# Nanobody variants against mouse cytochrome c oxidase subunit 5A

The target is mitochondrial cytochrome c oxidase subunit 5A from Mus musculus.

Target sequence: SHGSHETDEEFDARWVTYFNKPDIDAWELRKGMNTLVGYDLVPEPKIIDAALRACRRLNDFASAVRILEVVKDKAGPHKEIYPYVIQELRPTLNELGISTPEELGLDKV

Starting nanobody, numbered sequentially rather than by an antibody scheme: QLQLVESGGGLVQAGGSMRLSCAASRNISNYLTGWHRQAPGKQRELVAKILYEYTDYADSVKGRFTISRDNTKNTVYLQMNSLKVEDTAVYYCAAIDIRNLSEYWGQGTQVTVSS

In silico complex, binder last:
Amino acid sequence: SHGSHETDEEFDARWVTYFNKPDIDAWELRKGMNTLVGYDLVPEPKIIDAALRACRRLNDFASAVRILEVVKDKAGPHKEIYPYVIQELRPTLNELGISTPEELGLDKV
Amino acid sequence: QLQLVESGGGLVQAGGSMRLSCAASRNISNYLTGWHRQAPGKQRELVAKILYEYTDYADSVKGRFTISRDNTKNTVYLQMNSLKVEDTAVYYCAAIDIRNLSEYWGQGTQVTVSS
């Protein structure tokens, strides 16, 4: 089919399941992130939440910051989307001890 | 594609209230949705927007207008209180798919506030 065969809900559930795999390893995390970044879309907060938790389980905080930078970059001309996503994720970021690029001073470049 | 249909506009006396509705053709929980308005001879301006539970408003309507959303009905609302003649405009519902950044617009609904 030329059109989509997966609903947005099915796409989200598939990716949440992928990152929530309890024994996800570093290679799987990086593969999933690279695949996700390759889509021309801004990932949903629930997907980002699962990916951040996977980063925490693997102590890979550089990847966690990268995910947030990707969201910011993918928003393109609609820069207002990123703050909404960060607000939605704030409880998770606090729970996991993850700093945003802005809090680390990376947003000035 | 997403279709947006506004309703609820019409004529209202200054100081009155009106509620606009924007019915979406599919689930909009993951869309940045909002209302814009265009008065005759003016540029279209943002009135209010909502994503998840977070809202933003133009300064000219803060305290008088409230945007809200009912995801079970795929509908976004604009409650307009303490209406003023300068609120007279065509009001447009807009939505941005946060995934692919596609923009969608309704046809607009006329709101006329008489003194």
């Amino acid at each position: 089919s030329h059109g989509s065969h997966e609903t947005d809900e099915e796409f989200d559930a598939r990716w949440v399941t992928y990152f929530n795999k309890p024994d996800i390893d570093a290679w799987e995390l990086r593969k999933g992130m690279n695949t996700l970044v390759g889509y021309d879309l801004v990932p949903e907060p629930k997907i980002i939440d699962a990916a951040l938790r996977a980063c925490r389980r693997l102590n890979d905080f550089a990847s966690a910051v990268r995910i947030l930078e990707v969201v910011k970059d993918k928003a393109g001309p609609h820069k207002e989307i990123y703050p909404y996503v960060i607000q939605e994720l704030r409880p998770t970021l606090n729970e996991l001890g993850i700093s945003t690029p802005e809090e680390l001073g990376l947003d000035k470049v | 594609q997403l279709q947006l249909v506004e309703s609820g506009g019409g004529l209202v006396q200054a100081g009155g209230s009106m509620r606009l509705s924007c019915a979406a053709s599919r689930n909009i929980s993951n869309y940045l949705t909002g209302w814009h308005r265009q008065a005759p001879g003016k540029q279209r301006e943002l009135v209010a927007k909502i994503l998840y539970e977070y809202t933003d408003y133009a300064d000219s309507v803060k305290g008088r207008f409230t945007i809200s959303r009912d995801n079970t009905k795929n509908t976004v609302y604009l409650q307009m209180n303490s209406l003023k003649v300068e609120d007279t405009a065509v009001y447009y519902c807009a939505a941005i798919d946060i995934r692919n950044l596609s923009e969608y617009w309704g046809q607009g609904t006329q709101v006329t506030v008489s003194s």

All structures and outcomes below are computed predictions, with no laboratory measurement behind them.

Round 1. In the R26T, K49W, Y54F variant, the binder's predicted hold on the target is far weaker. In the starting design, binder K49 and Y54 rest against target Y84, and Y54 hydrogen-bonds to the target's Q87 backbone, while binder R26 has no steady contact. The variant cannot be placed reliably, so crowding by tryptophan is only one possible cause. The starting design remains the running best.

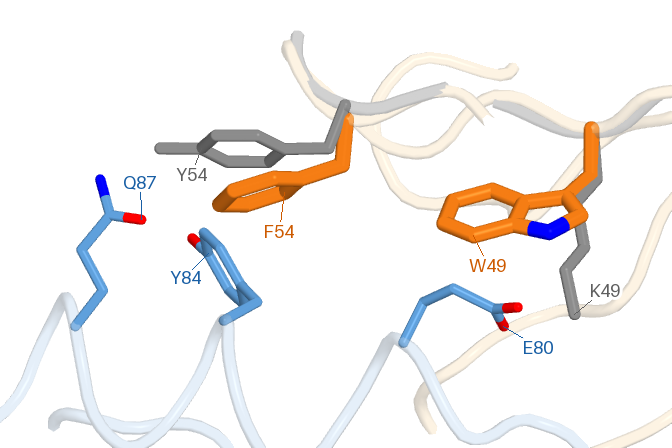
Y54F and K49W near target E80, Y84 and Q87, with the old binder overlaid on the new pose (old side chains gray, new ones orange, target residues blue). Throughout, dashed lines are the polar contacts of just the one model drawn; the discussion ignores those that don't recur across predictions.

Round 2. With N30S and L101P, the binder is predicted to grip slightly worse. Serine loses the hydrogen bond that binder N30 makes to target E44. Proline keeps leucine's contacts with target A75 and H78 and adds I81, but binder E103 loses its hydrogen bond to that histidine. The polar losses may outweigh the added packing.

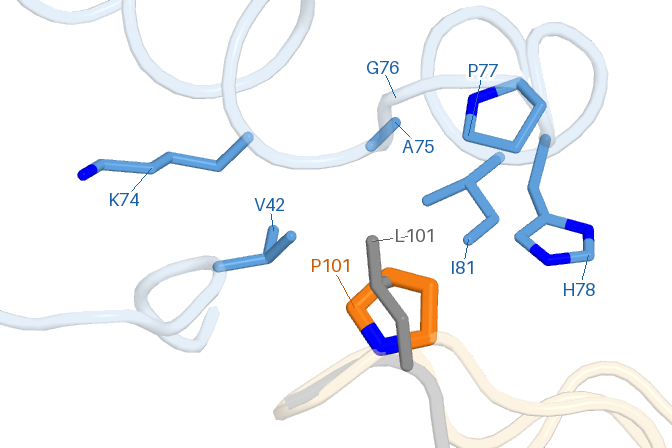
L101P beside target V42, A75, P77, H78 and I81.

Round 3. The Y54N variant is expected to associate about as readily as the running best. Asparagine still lies against target Y84 and Q87, leaves E88, and hydrogen-bonds to the backbone of Y84 instead of Q87. An aromatic ring thus appears dispensable here, though the replacement is not kept.

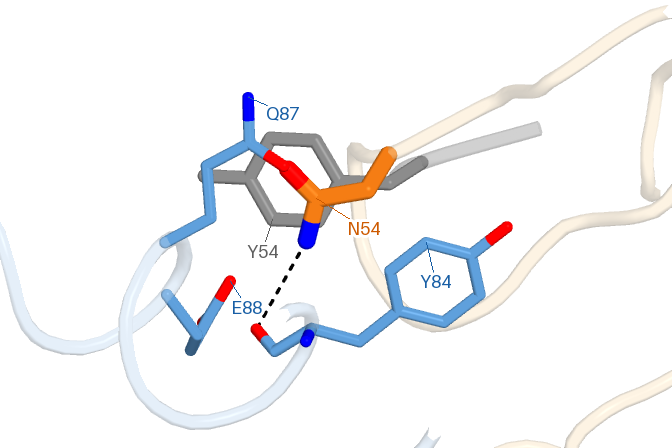
Y54N beside target Y84, Q87 and E88.

Round 4. Once N30K is made, the predicted interaction is about as strong as before. Lysine trades the hydrogen bond to target E44 for one to Y84, and the pose shifts. Binder L32 and K49 leave target Y84, while K49 gains a salt bridge with target E80. These changes seem to cancel, and N30 stays.

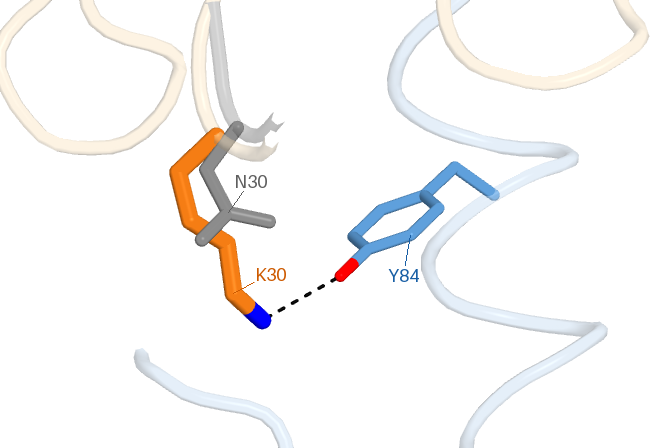
N30K near target Y84, with the old binder overlaid on the new pose.

Round 5. Modeling suggests that I98N with L101W greatly loosens binding. In the running best, these CDR3 positions make nonpolar contacts, I98 with target I81 and L101 with target A75 and H78. No dependable pose emerges for the variant. A polar amide or a bulky indole may suit this patch poorly, but their effects cannot be separated.

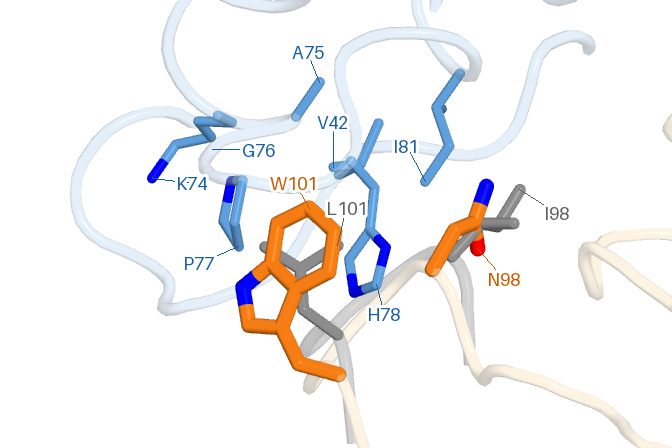
L101W and I98N near target V42, A75, H78 and I81.

Round 6. In the Y52W variant, the binder's predicted hold is far stronger. Tyrosine at this CDR2 position meets target P45 and E88; tryptophan keeps both and also reaches Y84 and V85. Binder Y54 gains a hydrogen bond to target E88 as well. The broader ring probably covers more of this largely nonpolar helical surface. The variant becomes the running best.

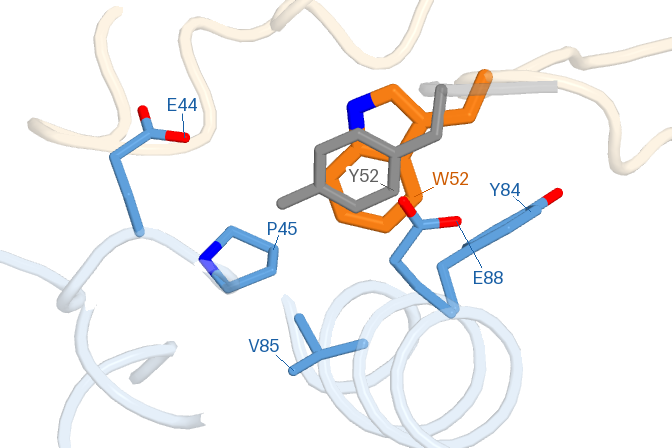
Y52W among target E44, P45, Y84, V85 and E88.

Round 7. With K49L and Y54H, the modeled grip is about the same. Leucine only grazes target E80 and Y84, giving up lysine's packing on the latter. Histidine keeps tyrosine's contacts with target Y84, Q87 and E88, and its backbone partner changes from Q87 to E88. It appears to be a workable substitute, but the pair is not carried forward.

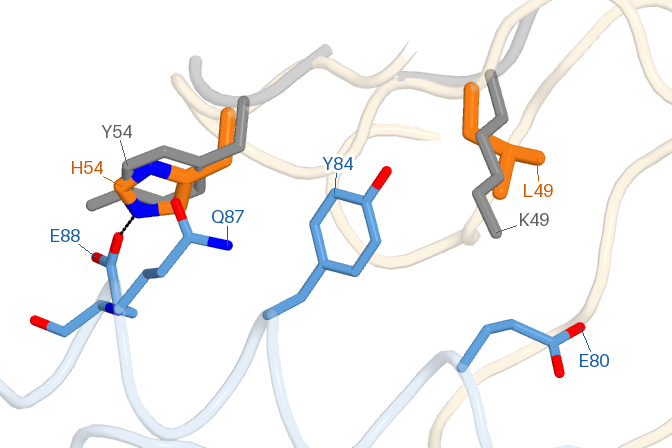
Y54H and K49L beside target E80, Y84, Q87 and E88.

Round 8. The E53G, I98V variant is predicted to associate more readily and becomes the running best. Binder position 53 has no steady contact either way, but removing its negative charge may ease repulsion from target E88. Valine only brushes target V42 and I81, where isoleucine sat against I81, and binder L101 now reaches target V42. Either replacement could supply the gain.

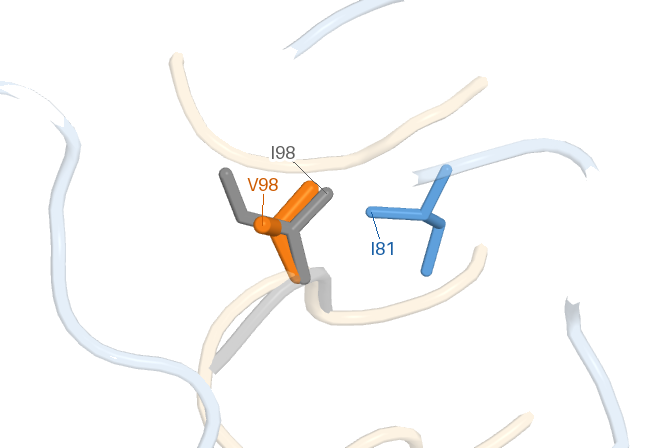
I98V beside target I81.

Round 9. Once V98T and S102K are made, the computed interaction is essentially preserved. Threonine, close to valine in shape, settles against target I81, while binder position 102 has no steady contact before or after. A small polar side chain seems tolerated at 98. Neither replacement is kept.

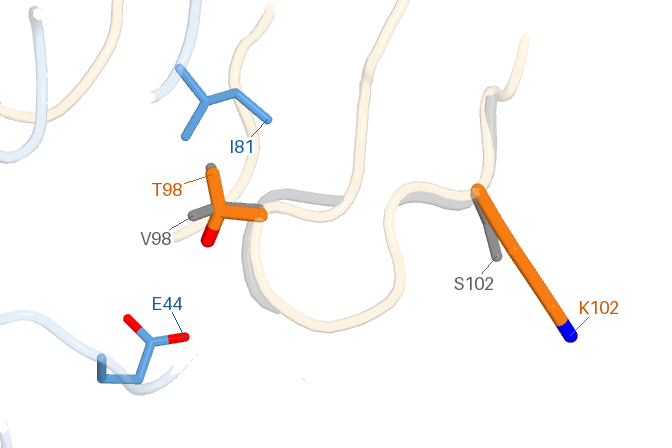
V98T and S102K with target E44 and I81.

Round 10. The modeled complex suggests that N30S with W52Y loosens binding. Both residues at binder position 30 merely skim target E44, and tyrosine here reaches target P45, Y84, V85 and E88, just as tryptophan does. These contacts do not explain the loss, although round 6 suggests that the area of the ring matters.

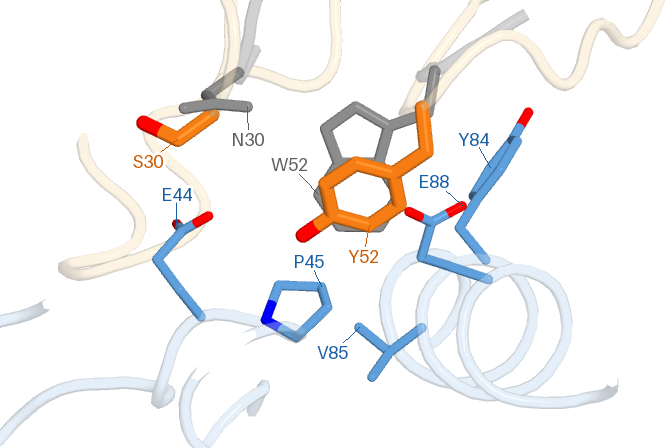
W52Y and N30S near target E44, P45, Y84, V85 and E88.

Round 11. In the L32N, Y54E variant, the predicted hold is far weaker. Binder L32 in CDR1 otherwise lies against target E80 and Y84, and binder Y54 hydrogen-bonds to target E88. The variant has no trustworthy pose. Losing leucine's nonpolar surface and bringing a negative charge toward that glutamate are both plausible causes.

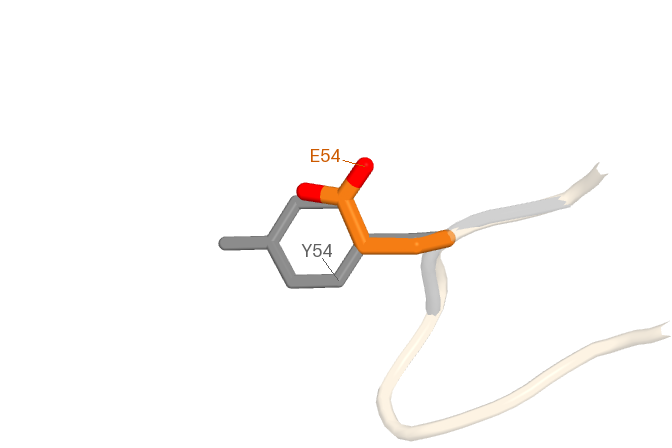
Y54E, with the old binder overlaid on the new pose and no target residue close enough to draw.

Round 12. With S29I, Y54H and D97Q, the binder is predicted to grip better, and all three are carried forward. Histidine retains packing against target Y84 and Q87 and the hydrogen bond to E88. Binder positions 29 and 97 make no steady contact before or after. Removing aspartate's charge may suit this acidic site, but the contacts single out no cause.

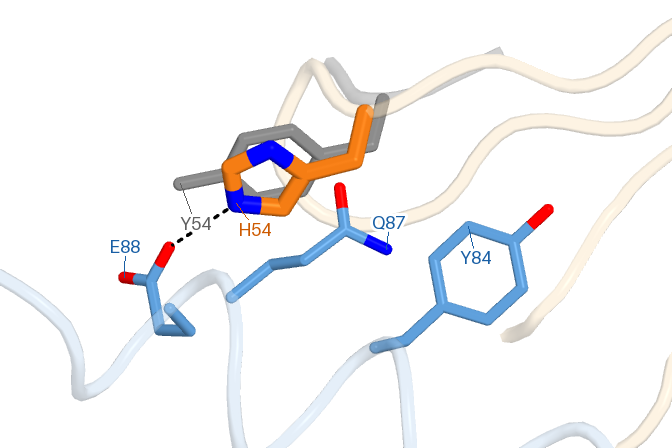
Y54H beside target Y84, Q87 and E88.

Round 13. The V98I variant is expected to associate less readily than the running best. Isoleucine keeps valine's contact with target V42 and adds I81, yet binder L101 loses its own contact with V42. This mirrors round 8 and suggests that isoleucine's shape interferes with the packing of the nearby leucine.

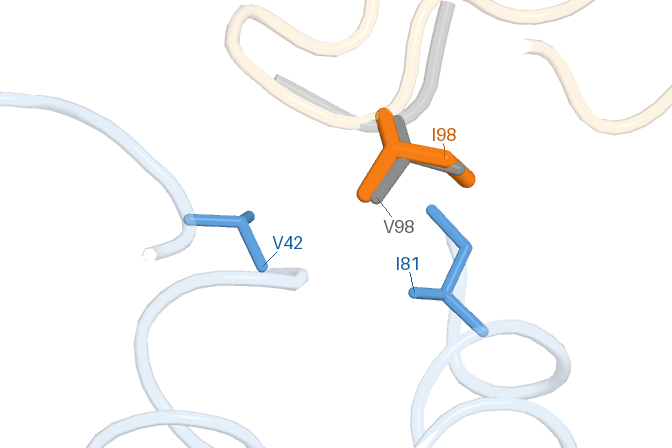
V98I beside target V42 and I81.

Round 14. Once L32R, W52Y and D56M are made, the predicted interaction is severely undermined. Arginine adds a salt bridge with target E80, tyrosine keeps tryptophan's partners, and methionine, like aspartate, hardly reaches target Y84. Elsewhere, binder N30 and H54 lose their hydrogen bonds to target E44 and E88, and binder K49 leaves target Y84. The smaller ring at 52 probably contributes, and the new salt bridge does not rescue the combination.

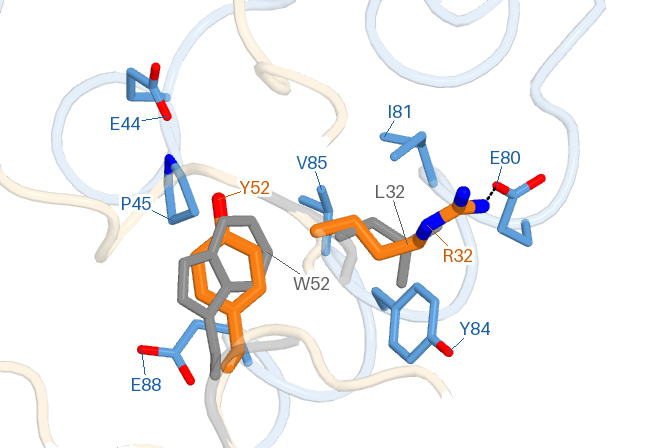
W52Y and L32R among target P45, E80, Y84, V85 and E88.

Round 15. The modeled complex suggests that V98F leaves binding about unchanged. Phenylalanine extends from target V42 to P43, E44, P45, I81 and V85, while binder N30 loses its hydrogen bond to target E44, perhaps offsetting the gain. Binder L101 stays against target V42, so size alone is unlikely to explain the isoleucine result. Valine is retained.

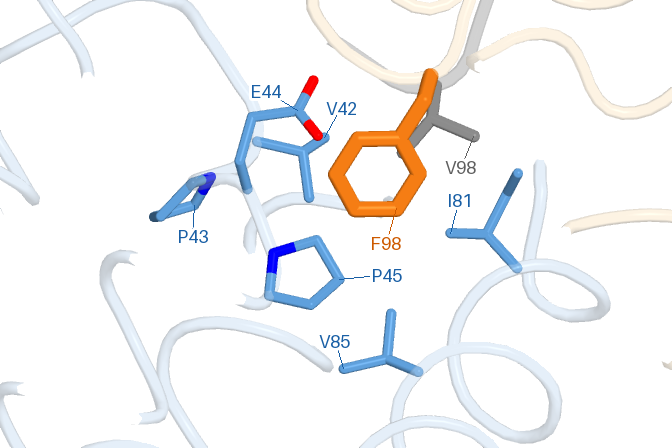
V98F among target V42, P43, E44, P45, I81 and V85.

Round 16. In the N30S, V98I, L101G variant, the predicted hold is weaker. Serine keeps the hydrogen bond to target E44, and isoleucine adds target I81. Glycine forfeits leucine's packing against target V42, A75, P77 and H78, offering only a backbone hydrogen bond to H78. That loss may matter, but V98I is already unfavorable alone.

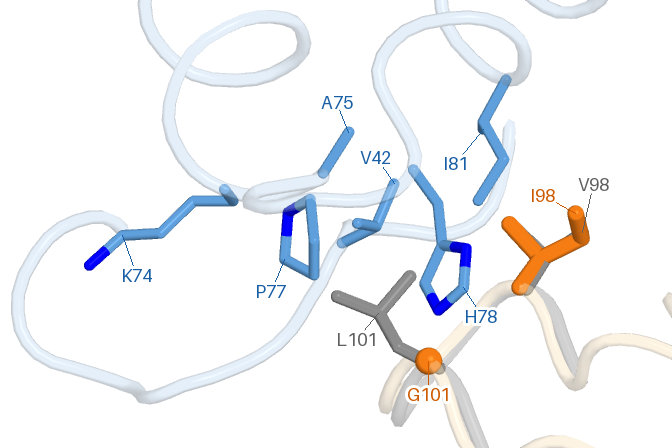
L101G and V98I near target V42, A75, P77, H78 and I81.

Round 17. With N30Y and R99N, the modeled grip is far worse. Binder R99 forms salt bridges with target D8, D12 and E44, whereas the short, neutral asparagine keeps only the backbone hydrogen bond with target V42. Tyrosine rests on target E44 and P45 without N30's hydrogen bond. Lost charge pairing is the likeliest cause, though it is not isolated.

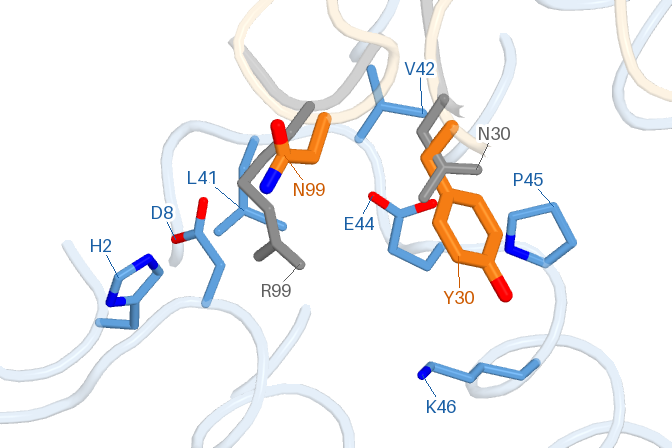
R99N and N30Y near target D8, V42, E44 and P45.

Round 18. The N30S, H54Y, V98I variant is predicted to associate less readily. Serine still hydrogen-bonds to target E44, and tyrosine exchanges histidine's bond to target E88 for one to the Q87 backbone. Isoleucine again touches target I81 as binder L101 leaves target V42, so V98I may be enough to account for the decline.

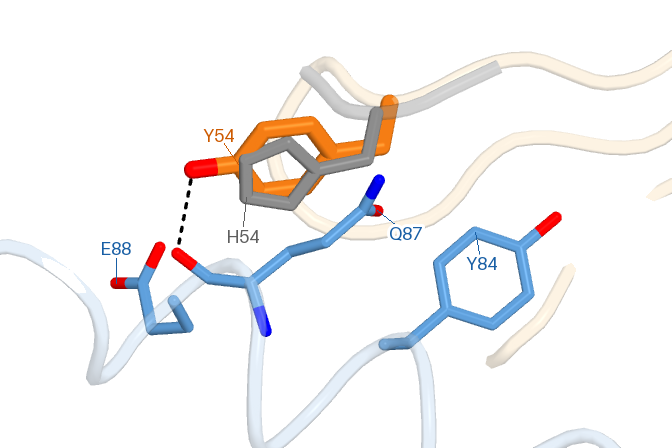
H54Y beside target Y84, Q87 and E88.

Round 19. Once G53R, V98I and S102P are made, the computed interaction is greatly weakened. Arginine gains a salt bridge with target E88 and isoleucine adds target I81, but binder L101 again loses target V42. Proline, like serine, has no steady contact, though it could constrain CDR3 unfavorably. The contacts alone do not explain so large a drop.

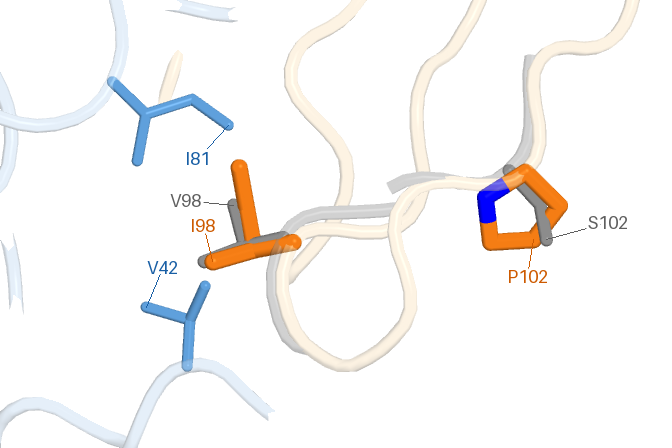
V98I and S102P with target V42 and I81.

The best design overall is that of round 12. It carries S29I, Y52W, E53G, Y54H, D97Q and I98V, has a confidently modeled interface, and is predicted to bind far better than the start.

Final sequence: QLQLVESGGGLVQAGGSMRLSCAASRNIINYLTGWHRQAPGKQRELVAKILWGHTDYADSVKGRFTISRDNTKNTVYLQMNSLKVEDTAVYYCAAIQVRNLSEYWGQGTQVTVSS

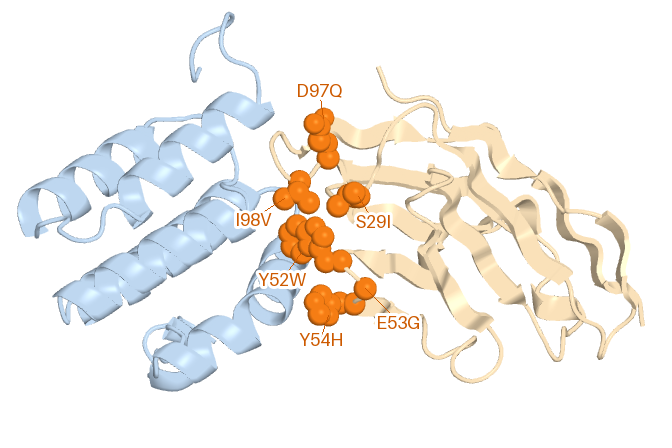
The whole final complex, with the target pale blue, the binder pale orange and side chains that differ from the start shown as orange spheres.

The predictions favor a binder that covers this target's nonpolar patches and complements the acidic residues around them. The clearest preference is tryptophan at binder position 52, against target P45, Y84, V85 and E88. At binder position 98, valine is favored over isoleucine, with phenylalanine and apparently threonine tolerated. Combined replacements point, less directly, to arginine at 99 for target D8, D12 and E44, leucine at 101 for target V42, A75, P77 and H78, and leucine at 32 for target E80 and Y84. Binder position 54 accepts a hydrogen-bonding residue such as histidine, tyrosine or asparagine, and both later gains accompany the removal of an acidic side chain, at 53 and then 97. The predictions disfavor a smaller ring at 52 and combinations that neutralize 99, make 32 polar, or introduce glutamate at 54, tryptophan at 49 or 101, or proline at 102. Extra packing or a new salt bridge does not by itself ensure better predicted binding.